Interviewer: This site on the small ubiquitin-related modifier, SUMO, mixes greasy side chains with charged ones across a strand and a helix. How does a nanobody satisfy both?

The target is: MGDDDSAVNNNGSSPVNNQGEHIQVKVRSPDGAEVFFKIKRKTKLEKLMEVYCNRLGQSMEAVRFLYDGDRIHGDNTPEQLGIEDGDVIDAMVQQTGGSF

The starting nanobody is: QVQLQESGGGLVQAGGSLRLSCTTSGFTSNRYNGSWFRQAPGEEREFVGAIDWDGSLMYYADSVKGRFTISRDNAKNTFYLQMNSLKTEDTAVYYCAATTNKGRMSGSEESYDYWGQGTQVTVSS

Predicted complex (target, then binder):
């Protein structure tokens, strides 16, 4: 993690390089695949959740998103939840395969 | 009428960089989502990445993560694909695409209503 204006590590007090306050977030699917997003820290996660669900062909109601084990909601932002660059959101598809 | 035009394609050596531009015209506002797709010979067209209308969200195909960056300059009616650390596998015709449906930003071709004609990118080893 060498970088811009100082040689400190990624856990130091040095500024993090944010291009317009974007952070990179990985969304990990039930099958282990990861989708990479860059999102502004103040943007509602609903946009990210909607894009991810569309990729799966699932409705927003069918997928639960977790950060640090807690369910997150579309009105939350990365800033509100303390999500940092490189963090992972787990997506869990609510499957009831035996229904009907 | 809406038109999209790619530019910046060409020949580059592996490990090199290239920046593609998609210049748009005919939209009534900056409220469109943009995306890049690519198609190698004999292959299906594959999603590369997308950017929403205000630039607050971008997402990328797994094959290009960490190497490609999408950006936009709404004052110039242009969005970009910065391609770094190019590999021979990146050789393809690159297409830009857009939709005014702000809820559509998926990796699916059917999400996009407007398409460019494509620009060739060739990565030599």
């Amino acid at each position: 993690m060498g970088d811009d204006d100082s040689a400190v590590n990624n856990n130091g007090s040095s500024p993090v390089n944010n291009q317009g306050e974007h952070i990179q977030v990985k969304v990990r699917s039930p099958d282990g695949a990861e989708v990479f997003f860059k999102i502004k820290r103040k943007t509602k996660l609903e946009k990210l959740m909607e894009v991810y669900c569309n990729r799966l062909g699932q409705s927003m109601e069918a997928v639960r998103f977790l950060y640090d084990g807690d369910r997150i909601h579309g009105d939350n932002t990365p800033e509100q939840l303390g999500i940092e660059d490189g963090d992972v959101i787990d997506a869990m598809v609510q499957q009831t395969g035996g229904s009907f | 009428q809406v038109q999209l035009q790619e530019s910046g394609g060409g020949l580059v050596q592996a490990g090199g960089s290239l920046r593609l531009s998609c210049t748009t015209s005919g939209f009534t506002s900056n409220r469109y989502n943009g995306s890049w797709f690519r198609q190698a010979p004999g292959e299906e067209r594959e999603f590369v990445g997308a950017i929403d209308w205000d630039g607050s969200l971008m997402y990328y195909a797994d094959s290009v993560k960490g190497r490609f960056t999408i950006s936009r300059d709404n004052a110039k009616n242009t969005f970009y694909l910065q391609m770094n650390s190019l590999k021979t596998e990146d050789t393809a015709v690159y297409y830009c695409a857009a939709t005014t449906n702000k809820g559509r930003m998926s990796g699916s071709e059917e999400s996009y209503d407007y398409w460019g004609q494509g620009t060739q990118v060739t990565v030599s080893s």

Designer: Structures and outcomes here are all computed predictions, not measurements. Numbering is sequential along each chain, without an antibody scheme. The binder's Ser56, Met58 and Tyr60 pair backbone to backbone with target Lys40, Lys38 and Phe36, while its Leu57 sits between strand and helix.

Interviewer: In CDR2, Ser56 also rests against target Lys40 and Thr43 and hydrogen-bonds to Lys47. What does S56R do?

Designer: Predicted binding is much weaker. No reliable pose emerges, perhaps because arginine is too bulky and brings positive charge near those lysines.

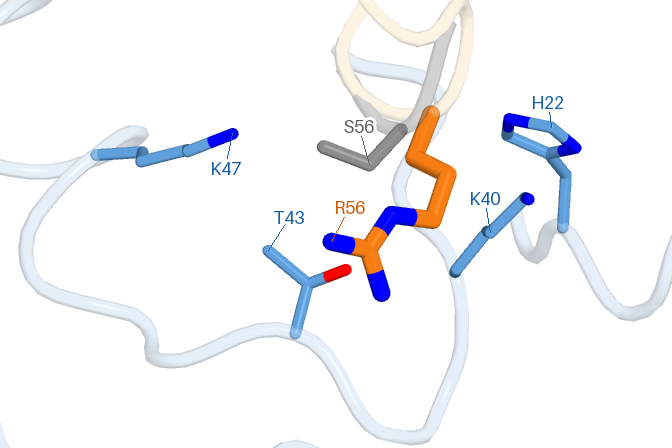
S56R beside target Lys40, Thr43 and Lys47, with the old side chain gray, the new orange and target residues blue. Each close-up shows one of several predicted models, with close polar atoms joined by dashes; the text goes by what most predictions agree on, which may be fewer bonds.

Interviewer: Binder Asp52, in CDR2, forms a salt bridge with target Lys47. What about D52T?

Designer: It is predicted to be very damaging. The candidate has no dependable placement, plausibly because neutral threonine cannot replace the charge pairing.

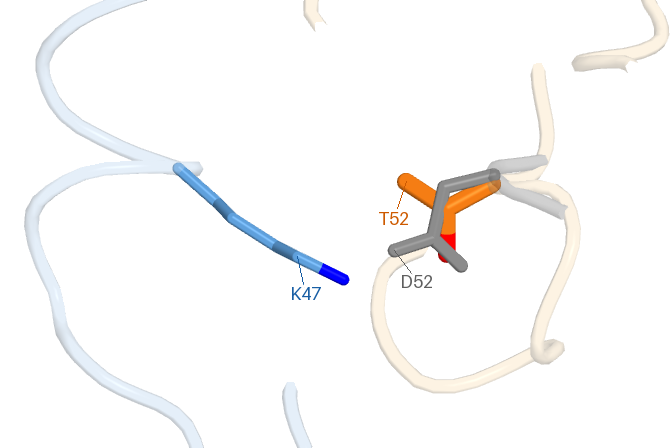
D52T beside target Lys47.

Interviewer: In CDR3, Ser106 only grazes target Asn54. And S106F?

Designer: This is predicted to strengthen binding greatly, and becomes the running best. Phe106 lies against target Val51 and Asn54. The pose shifts, costing binder Asp54 and Ser56 their bonds to target Lys47, and binder Met105 its contact with Val51. Covering the helix with a ring apparently outweighs those losses.

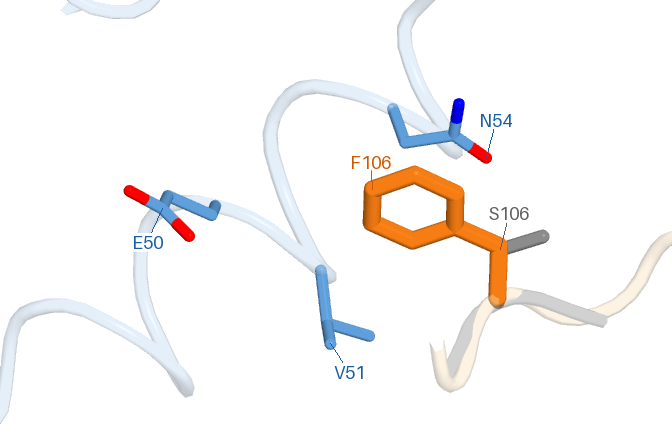
S106F with target Glu50, Val51 and Asn54.

Interviewer: Binder Ser56 still meets target Lys40 and Thr43. How does S56H fare?

Designer: The candidate is predicted to bind far more weakly. Its pose is uncertain, and the ring may crowd the backbone pairing.

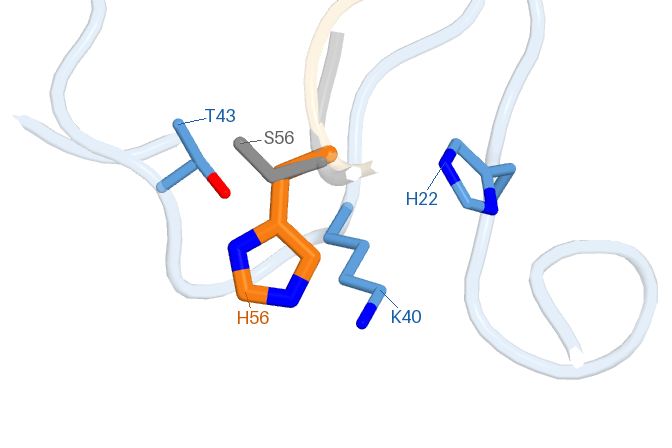
S56H near target His22, Lys40 and Thr43.

Interviewer: What if F106N replaces the binder's ring on target Val51 and Asn54 with an amide?

Designer: Predicted binding is far weaker. Asn106 only brushes Asn54, and the pose shifts, restoring the contacts that S106F displaces. They evidently cannot make up for the lost nonpolar surface.

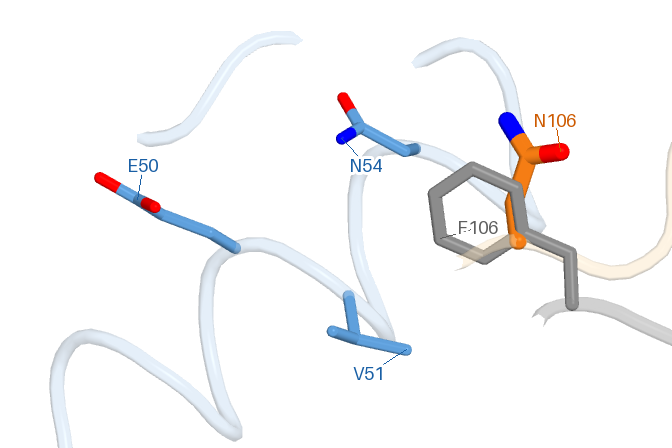
F106N with target Glu50, Val51 and Asn54.

Interviewer: And S56P, where the binder's backbone pairs with target Lys40?

Designer: That is predicted to be very harmful, with no trustworthy pose. Proline lacks an amide hydrogen and constrains the backbone, which probably disrupts the pairing.

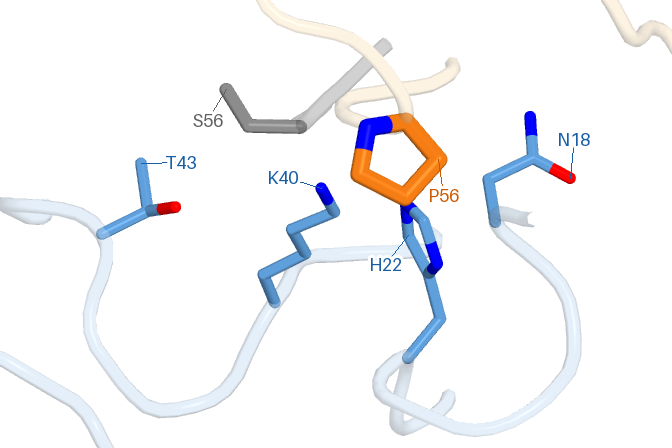
S56P near target His22, Lys40 and Thr43.

Interviewer: CDR2's Tyr59 nestles against target Val35, Phe37 and Val51. What happens when Y59F removes its hydroxyl?

Designer: The mutation is predicted to weaken binding. The pose moves, but Phe59 keeps the same partners, so the contacts do not explain the result.

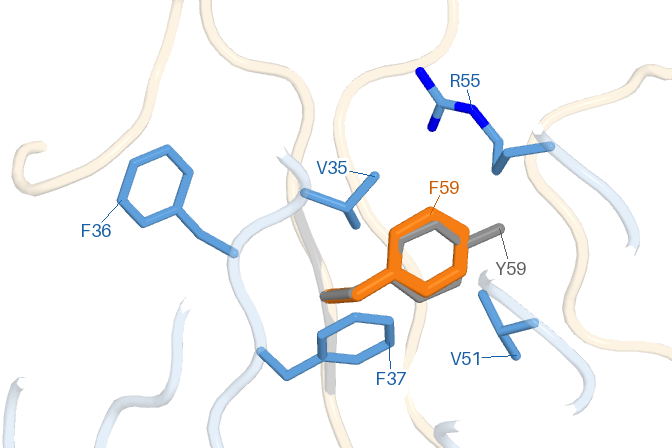
Y59F among target Val35, Phe37 and Val51.

Interviewer: Another candidate combines Y59L, at that same patch, with G55E in CDR2, where glycine has a backbone hydrogen bond to target His22. What follows?

Designer: Predicted binding is weaker than for the running best. Glu55 keeps the bond, but Leu59 reaches only target Phe37. The pose shifts, and the contacts displaced by S106F return. Leucine may cover too little, though this pair alone cannot assign blame.

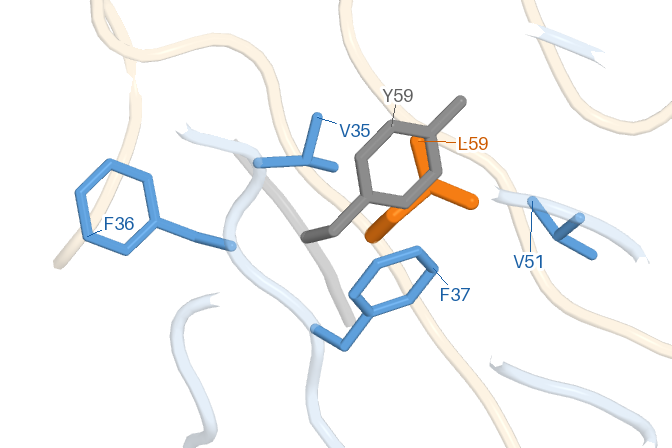
Y59L among target Val35, Phe37 and Val51.

Interviewer: How about S56I with F106L, changing the serine against target Lys40 and Thr43 and the ring against Val51 and Asn54?

Designer: Together they are predicted to be highly damaging, and no convincing complex forms. Branched isoleucine may crowd the strand, but either mutation could contribute.

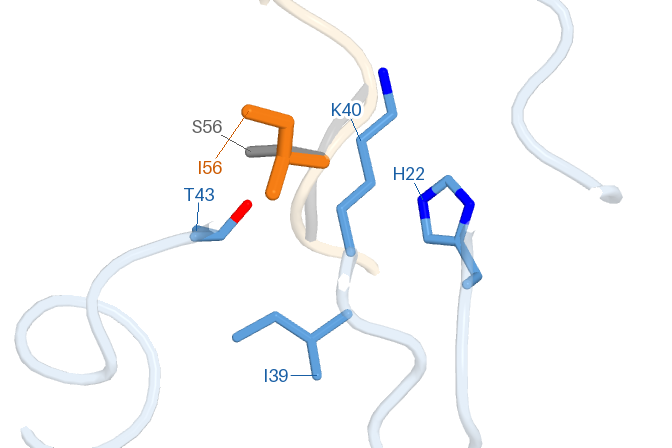
S56I near target Ile39, Lys40 and Thr43.

Interviewer: CDR2's Met58 lies along target His22 and Lys38, pairing with the latter's backbone. What does M58K do?

Designer: It is predicted to weaken binding sharply. The binder cannot be placed reliably, possibly because a nonpolar contact gives way to a positive charge beside Lys38.

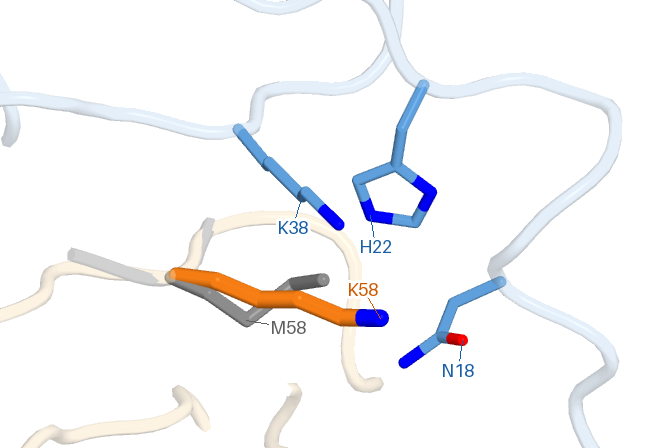
M58K near target Asn18, His22 and Lys38.

Interviewer: And G55E alone, at the binder's backbone bond to target His22?

Designer: Predicted binding is stronger, so Glu55 joins Phe106 in the running best. The bond persists and binder Tyr60 loses its contact with target Lys38, which leaves the gain unexplained, although distant attraction to the target's lysines is possible. This also points to Y59L as the harmful member of the earlier pair.

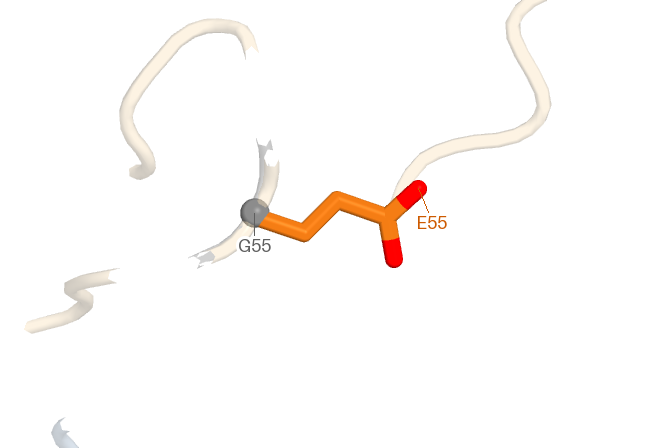
G55E, with no target residue close enough to be drawn.

Interviewer: What about S56L with M58D, at the binder residues paired with target Lys40 and Lys38?

Designer: This candidate is predicted to bind much more weakly, and has no credible pose. Aspartate might seem suited to a neighboring lysine, but it lacks methionine's nonpolar reach, and leucine may be too large. Their effects cannot be separated.

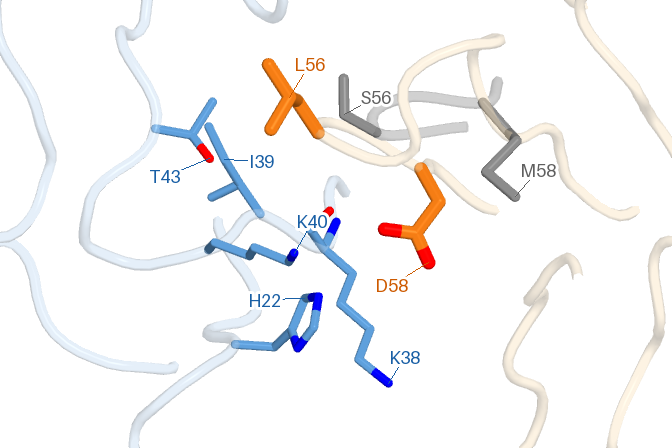
S56L and M58D with target His22, Lys38, Lys40 and Thr43.

Interviewer: In CDR2, Trp53 skims target Lys47, while Tyr59 covers target Val35, Phe37 and Val51. What do W53D and Y59W do together?

Designer: They are predicted to be advantageous, and both enter the running best. Asp53 hardly reaches Lys47, Trp59 keeps tyrosine's partners, and binder Lys102 loses a backbone hydrogen bond to Lys47. A broader ring or added negative charge could be responsible.

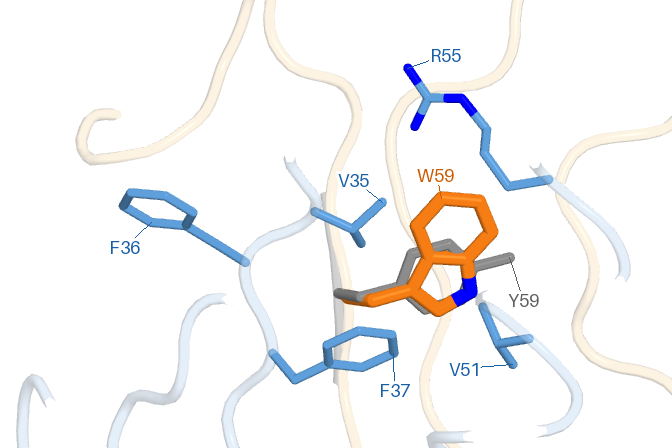
Y59W among target Val35, Phe37 and Val51.

Interviewer: Binder Phe106 now contacts target Glu50, Val51 and Asn54. What about F106Y?

Designer: It is predicted to be tolerated, with essentially no change, so the running best keeps phenylalanine. Tyr106 retains Val51 and Asn54 but not Glu50, suggesting that the shared ring matters most.

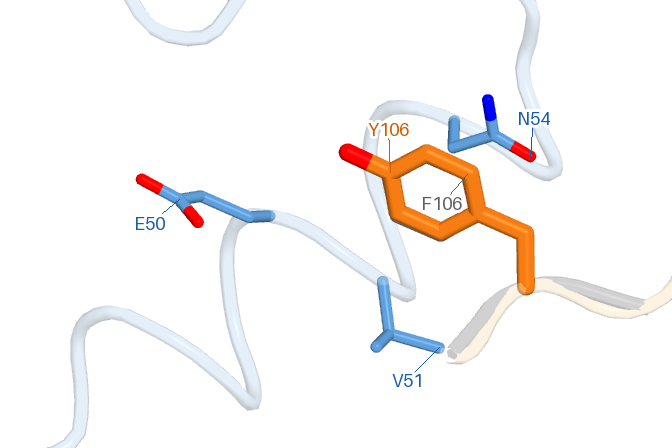
F106Y with target Glu50, Val51 and Asn54.

Interviewer: Binder Trp59 sits on target Val35, Phe37 and Val51. What if W59Y restores tyrosine?

Designer: Predicted binding is weaker, although the partners are unchanged. Because binder Asp53 stays, this isolates a benefit from tryptophan, probably fuller coverage of the patch.

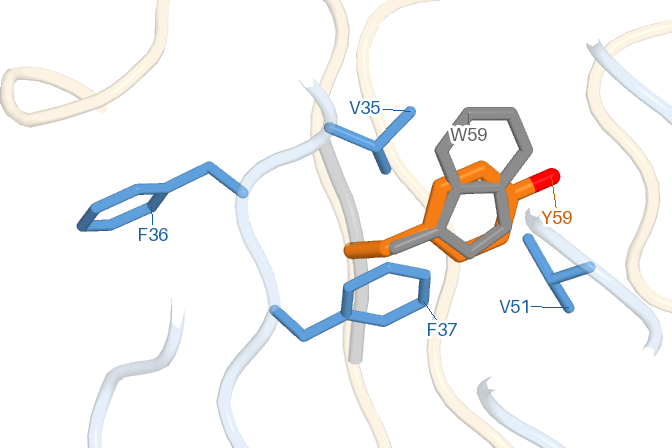
W59Y among target Val35, Phe37 and Val51.

Interviewer: In CDR3, Lys102 scarcely meets target Lys47, and Phe106 rests on target Glu50, Val51 and Asn54. How does K102T with F106L fare?

Designer: The pair is predicted to be harmful. Thr102 gains a backbone hydrogen bond to target Lys47, and binder Asp53 gains a salt bridge to it. Target Arg55 picks up contact with binder Trp59 but loses its salt bridge with binder Asp62, and Leu106 no longer reaches Glu50. Losing the ring may outweigh the new bonds, but neither mutation is isolated.

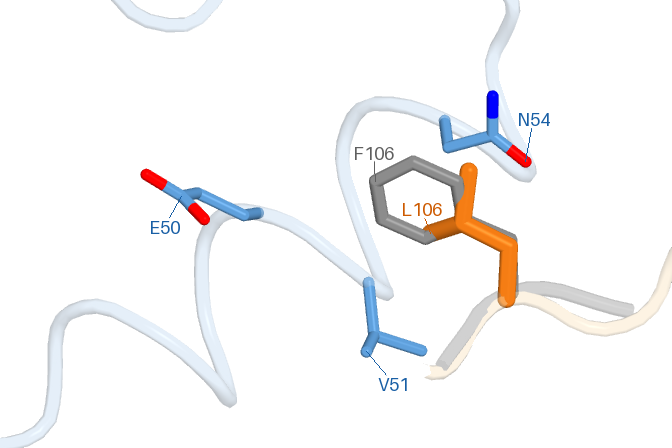
F106L with target Glu50, Val51 and Asn54.

Interviewer: Which design comes out best overall?

Designer: The one carrying W53D, G55E, Y59W and S106F. It is predicted to bind far more tightly than the start, with a confidently modelled interface.

Its sequence is: QVQLQESGGGLVQAGGSLRLSCTTSGFTSNRYNGSWFRQAPGEEREFVGAIDDDESLMWYADSVKGRFTISRDNAKNTFYLQMNSLKTEDTAVYYCAATTNKGRMFGSEESYDYWGQGTQVTVSS

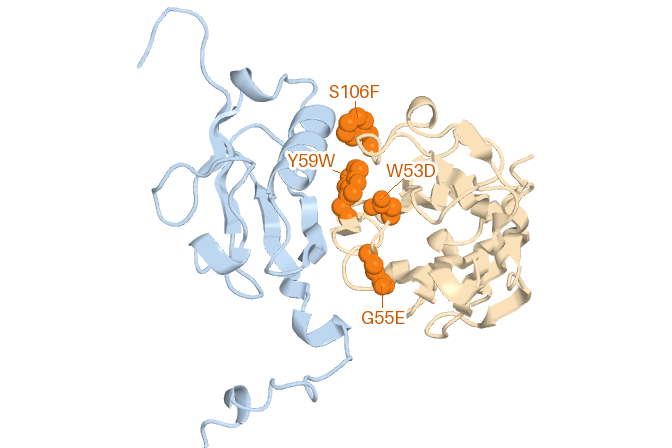
The whole complex, with the target pale blue, the binder pale orange and the changed side chains as orange spheres.

Interviewer: So what does this target want from a binder?

Designer: The predictions favor a CDR2 paired with the target's strand, with small Ser56 and uncharged Met58 flanking Leu57, which fits against target Phe37, Ile39 and Leu48. They also favor aromatic coverage: tryptophan at binder position 59 over target Val35, Phe37 and Val51, and phenylalanine or tyrosine at 106 on the helix.

Around that core, they favor binder Asp52 opposite target Lys47 and glutamate at binder position 55, while Asp53's own contribution is unresolved. The framework's Asp62 and Lys65 add salt bridges to target Arg55 and Glu34. In the binder, the predictions argue against bulk or proline at 56, lysine at 58, threonine at 52, smaller side chains at 59 and small polar ones at 106.